Student: The target is a PIN domain-containing protein from Alphaproteobacteria: MPCVLDASAVLCLLFSEKGADMVEARLGDASISVVNYTEVLSKLVDRGLDAEEAIRDLSDLDITVLPVGQEVAEEAARLRGLSKEAGLSLGDRFCLALARGLGVPAVTTDRAWKDIAKSAGIKVELVR

The starting nanobody is: EVQLVESGGGLVQAGGSLRLSCVASGITRPLEVVAWYRQPPGNERDWVATILFDGTNYADSVKGRFTVSRDNAKNTLYLQMNSLEPEDTATYYCWDFFLDIWGQGTLVTVSS

Computed backbone of the complex, before any changes:
């Protein structure tokens, strides 16, 4: 079953954190928004990789990177009221909006997403 | 000009079947990320089914009854709807994710 990954889920896998095996099990059908993809690359650079190393490491994961269009951007804006109280970033809202637009679950390590999923009609899979 | 045109809607009795088509014109790539939505009369647009590359997913209300498929040689997305119920009455729309465009819709009416 297809899904979209939050940056936290991909980082969980890359750093072998608790829940990494759950993320690995989803990779065969996983996509990530270009916004969250950039977030992951940035975190790898913060950890000492140069950008080309980060790009190579992420490309080895066989995760499909999807662009974001105006429809998804507008959905991300619609989610601001619900997600502001939970402290979710703009990147988090793009992930959720992509999941809602495609009718697929969002995969994350952040428990705060479960409350928003209930309110917004988005299925969330918590991998931690 | 790129556009999506839905067809195949109509009046059908409960328990019947319909096949909807969505023809994409002006596209030079395969239909890789596409979805069906529906808008019941007086209600908001609801997600129905998605093709995401090699995967498919369905709303719980249509699983086992509806099948989404595509023919990339014809740039056409299909929705096979079986065992139709009055609650399936809606205008059905297709959406192409990469182009971020919608069709104009085709009306399906299911009588009891």

Where do they meet?

Tutor: Numbering each chain sequentially, the site includes the target's hydrophobic L66, P67, L98 and L102, with P2 on one side and acidic E71 on the other. The binder reaches it with CDR2, CDR3 and framework residues. All structures and binding effects here are computed, not measured.

Student: What does F53Q+N57I+W95R do?

Tutor: Predicted affinity falls, and no reliable pose emerges. In the parent, F53 rests on the target's T64 and L66, N57 hydrogen-bonds to its G103 backbone, and W95 lies against its E71. Losing two aromatic surfaces may hurt, but the three mutations cannot be separated.

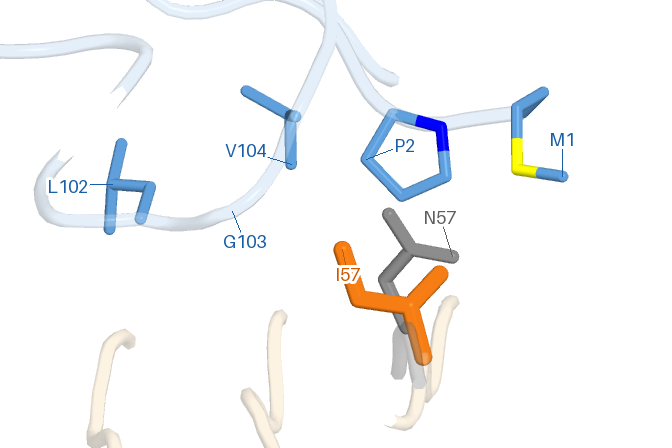
N57I beside the target's M1, P2 and G103, with the old side chain gray, the new one orange and target residues blue. Throughout, dashed lines are the polar contacts of just the one model drawn; only those that persist from model to model count as bonds in the text.

Student: And G55D+F98M+D100N?

Tutor: It falls sharply in the prediction, again without a dependable pose. The parent's G55 grazes the target's P2, F98 covers its L66 and P67, and D100 hydrogen-bonds to its Q70 and E71 backbone. Asparagine removes a charge near E71, but may accept those bonds less well.

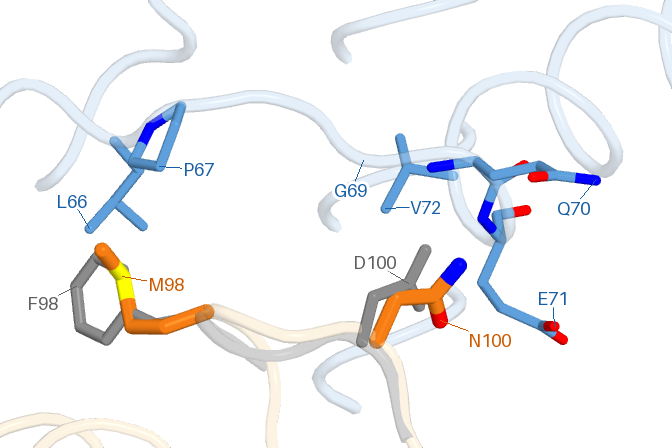
D100N and F98M, laid onto the parent's pose, near the target's L66, P67, Q70 and E71.

Student: What about F97L, in CDR3?

Tutor: Predicted affinity rises greatly, making this candidate the parent. Leucine keeps the target's L66, P67 and L98 but releases its L102. The binder's V33 now meets L102 while L52 leaves it, W95 reaches the target's V72, and D100 no longer sits close to E71's like charge. The smaller side chain probably lets the surfaces settle together.

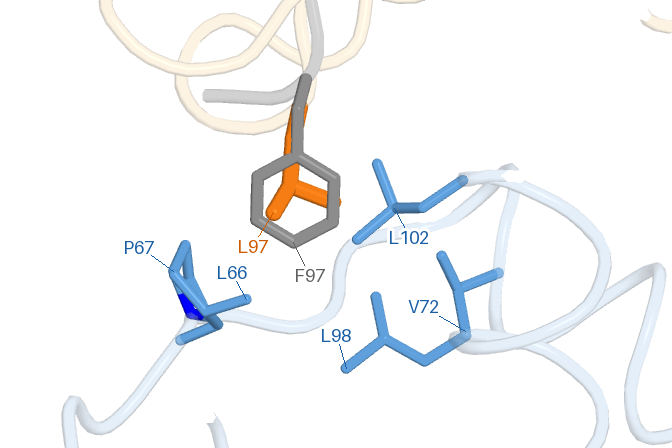
F97L among the target's L66, P67, L98 and L102.

Student: G55K, in CDR2?

Tutor: Predicted affinity holds about level, so the parent stays. Where glycine only brushed the target's P2, lysine lies against it and forms a salt bridge with the target's D29. The cost of shedding water may cancel that attraction.

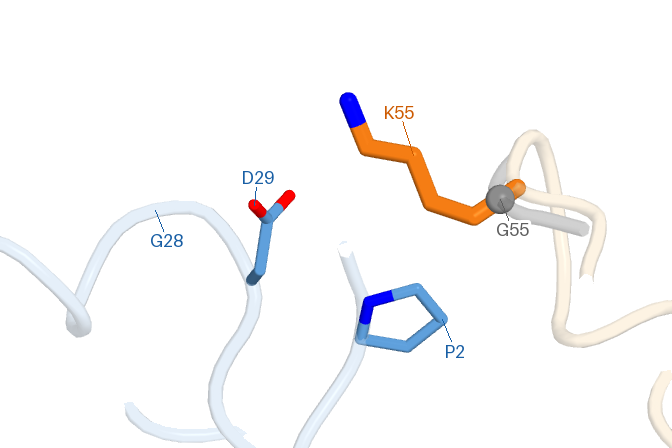
G55K near the target's P2 and D29.

Student: How does V33T fare, in CDR1?

Tutor: Here predicted affinity falls. Valine touches the target's L102, whereas threonine makes no lasting contact, although the binder's L52 picks up L66 and its L97 picks up L102. A hydroxyl probably suits this greasy spot less than a methyl.

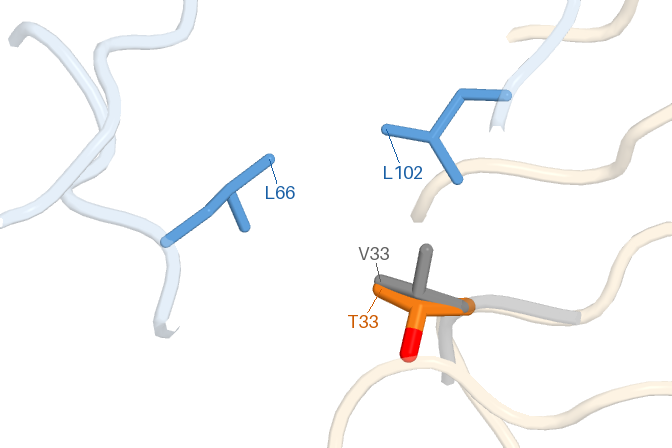
V33T beside the target's L66 and L102.

Student: And L52I+G55K+F98Y?

Tutor: Predicted affinity rises, and all three carry forward. I52 keeps the target's P2, K55 bridges to its D29, and Y98 covers L66 and P67 as phenylalanine did. The binder's N57 gains P2, while F53 loses L66. G55K alone was neutral, so the gain seems to need one or both of the others.

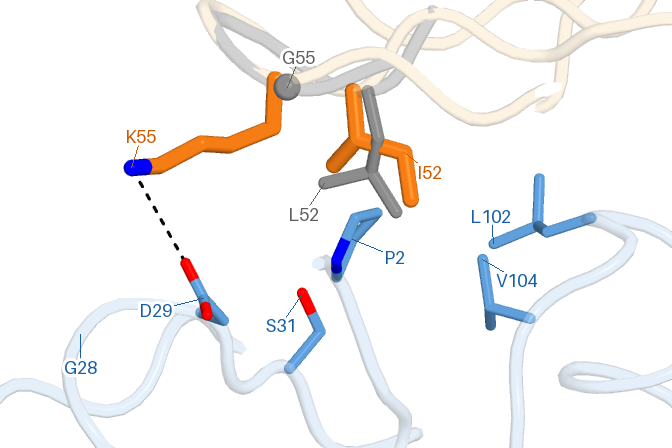
L52I and G55K near the target's P2, D29 and S31.

Student: What happens with T56I+L97Y?

Tutor: A steep fall in predicted affinity, with no trustworthy pose. The parent's T56 hardly reaches the target's P2, while L97 nestles among its L66, P67 and L98. Tyrosine may be too bulky there, though T56I could contribute.

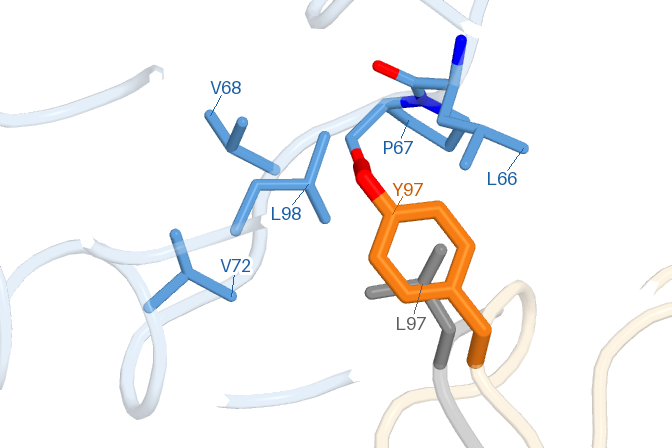
L97Y beside the target's L66, P67 and L98.

Student: L97N, then?

Tutor: Predicted affinity falls heavily, and the pose is uncertain. Asparagine is near leucine's size, so the likely problem is a polar amide among the target's L66, P67 and L98.

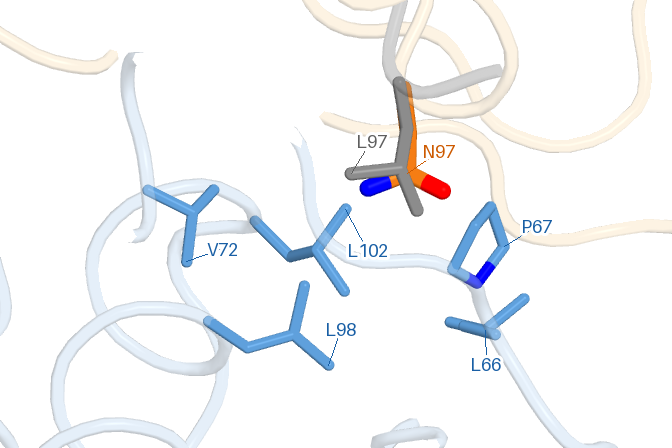
L97N among the target's L66, P67 and L98.

Student: What does Y98I do?

Tutor: It leaves predicted affinity about unchanged, and the parent keeps tyrosine. Isoleucine retains the target's P67 but loses L66, and the binder's L97 loses P67. The contacts do not explain why this costs so little, but a ring seems dispensable.

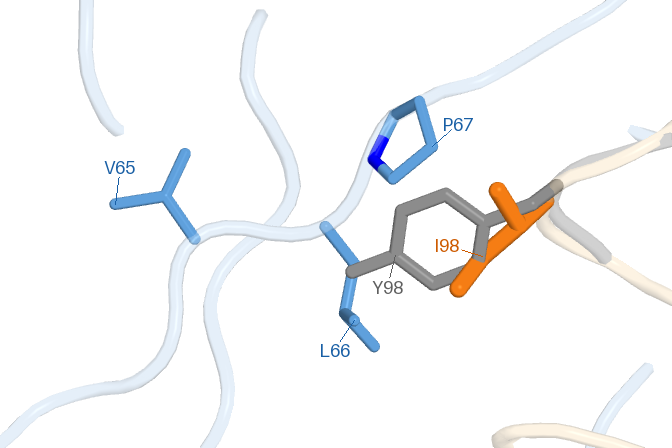
Y98I beside the target's L66 and P67.

Student: And I52L+L97F?

Tutor: Predicted affinity falls a long way, with no credible pose. Both positions revert, replacing the isoleucine on the target's P2 and the leucine on its L66, P67 and L98. Given the isolated F97L result, phenylalanine is the likelier cause.

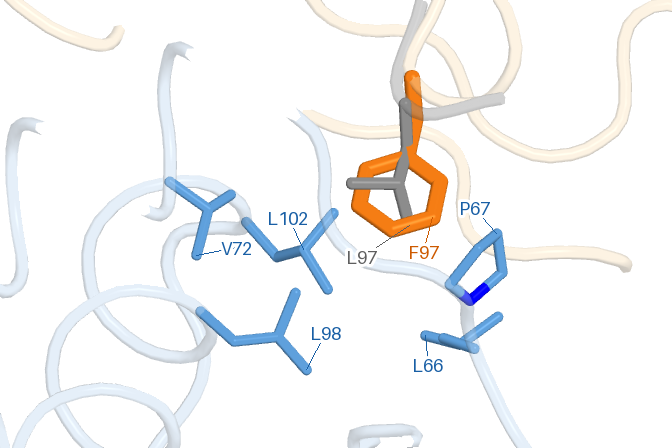
L97F near the target's L66, P67 and L98.

Student: How about Y98N+D100A?

Tutor: The prediction shows a large fall in affinity and no settled pose. Asparagine offers the target's L66 and P67 less hydrophobic surface than tyrosine, and alanine lacks the carboxylate that can bond to its Q70 and E71 backbone. Either loss could matter.

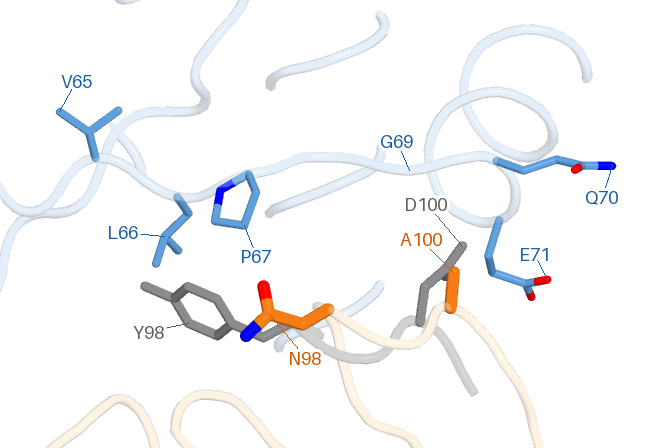
D100A and Y98N near the target's L66, P67, Q70 and E71.

Student: F53Y+N57I, both in CDR2?

Tutor: Predicted affinity rises, and this becomes the parent. Y53 keeps the target's T64. I57 trades asparagine's hydrogen bond to the target's G103 for contact with V104, retaining M1 and P2, while the binder's I52 eases off P2. Isoleucine plausibly suits these nonpolar neighbours, though neither mutation is isolated, and N57I also appeared in the first candidate.

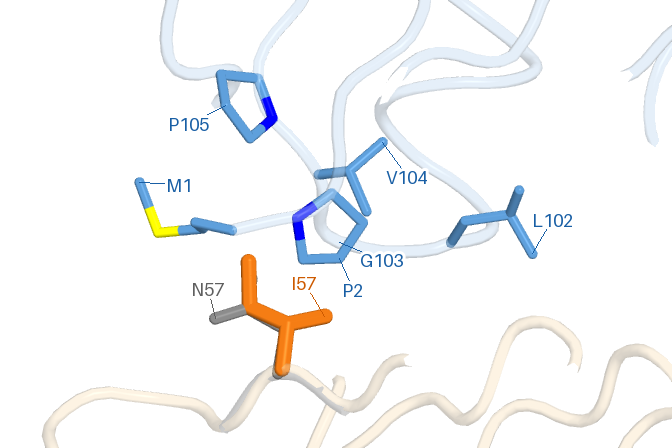
N57I among the target's M1, P2, G103 and V104.

Student: What of T50P+K55N+L97F?

Tutor: Predicted affinity falls severely, leaving no reliable pose. Proline cannot supply T50's hydrogen bond to the target's L102 backbone, asparagine cannot form K55's salt bridge with D29, and phenylalanine may crowd the target's L66, P67 and L98. Their shares are unknown.

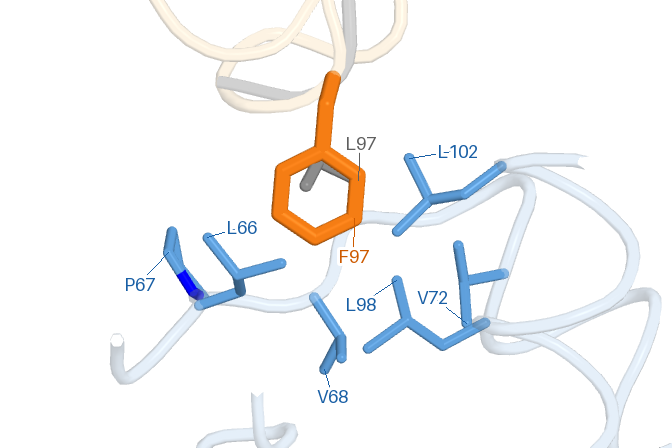
L97F beside the target's L66, P67, L98 and L102.

Student: And I52L+L97H?

Tutor: There is a large fall in predicted affinity. L52 regains the target's P2, and H97 keeps L66 and P67, even bonding to the P67 backbone, but loses the target's L98. The binder also loses V33's contact and W47's hydrogen bond with L102, and W95's contact with E71. The polar ring may unsettle the surrounding fit, though I52L is not ruled out.

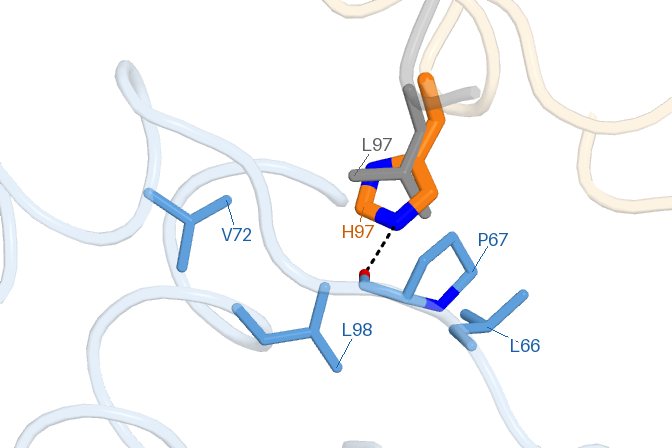
L97H near the target's L66, P67 and L98.

Student: T50I+Y98W+D100N?

Tutor: Predicted affinity falls far below the parent's, and no pose is convincing. Isoleucine lacks T50's hydroxyl for the target's L102 backbone, tryptophan adds bulk over its L66 and P67, and asparagine may weaken D100's bonds to its Q70 and E71 backbone. No single mutation can be blamed.

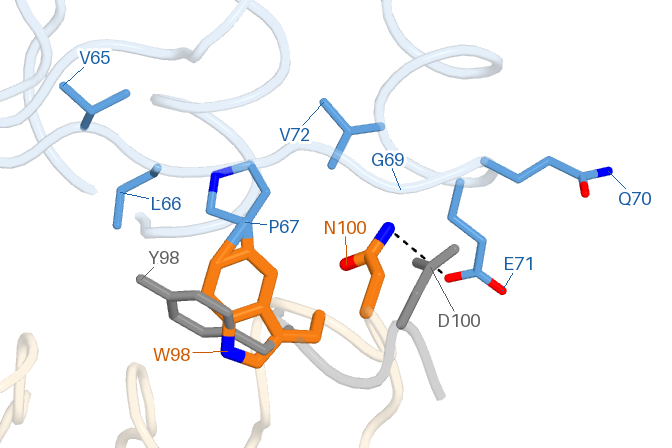
D100N and Y98W near the target's L66, P67, Q70 and E71.

Student: What does V33I do?

Tutor: Predicted affinity falls. Isoleucine touches the target's L66 instead of L102. The binder's I52 regains P2, but W47 loses its bond to L102, I57 loses M1, and L97 loses P67. One extra carbon apparently disturbs a snug fit.

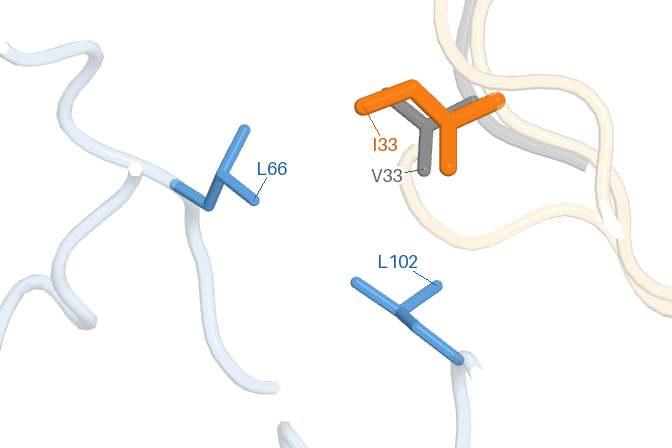
V33I beside the target's L66 and L102.

Student: Which design is best overall?

Tutor: The one carrying L52I+F53Y+G55K+N57I+F97L+F98Y, with a confidently modelled interface and predicted affinity far above the start: EVQLVESGGGLVQAGGSLRLSCVASGITRPLEVVAWYRQPPGNERDWVATIIYDKTIYADSVKGRFTVSRDNAKNTLYLQMNSLEPEDTATYYCWDLYLDIWGQGTLVTVSS

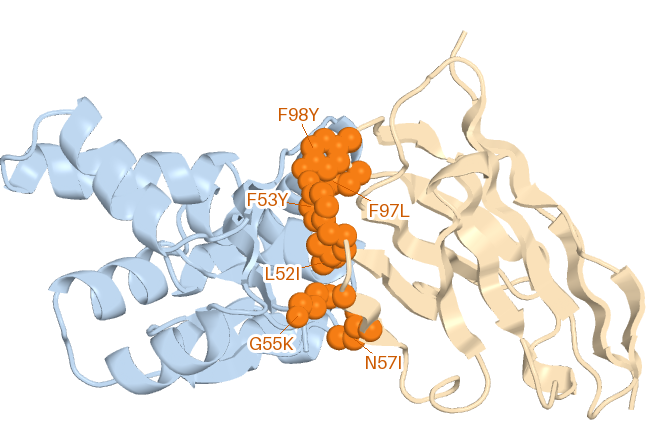
The final complex, target pale blue and binder pale orange, with side chains that differ from the start as orange spheres.

Student: So what does this target want from a binder?

Tutor: The predictions favor leucine at binder position 97, against the target's L66, P67 and L98, and valine at 33, against its L102. Binder position 98 accepts tyrosine or isoleucine. At the edge, Y53 on the target's T64 and I57 on its M1, P2 and V104 help as a pair, while K55's salt bridge adds little alone.

The modelled interface also rests on hydrogen bonds to the target's backbone: Y37 to G101, W47 and T50 to L102, and D100 to Q70 and E71. The binder's W95 and W102 lie against E71. Every candidate changing T50, W95 or D100 fares worse, though always alongside other mutations, so keeping them is prudent. Above all, the predictions favor avoiding rings or polar groups at 97, and added polarity or bulk at 33.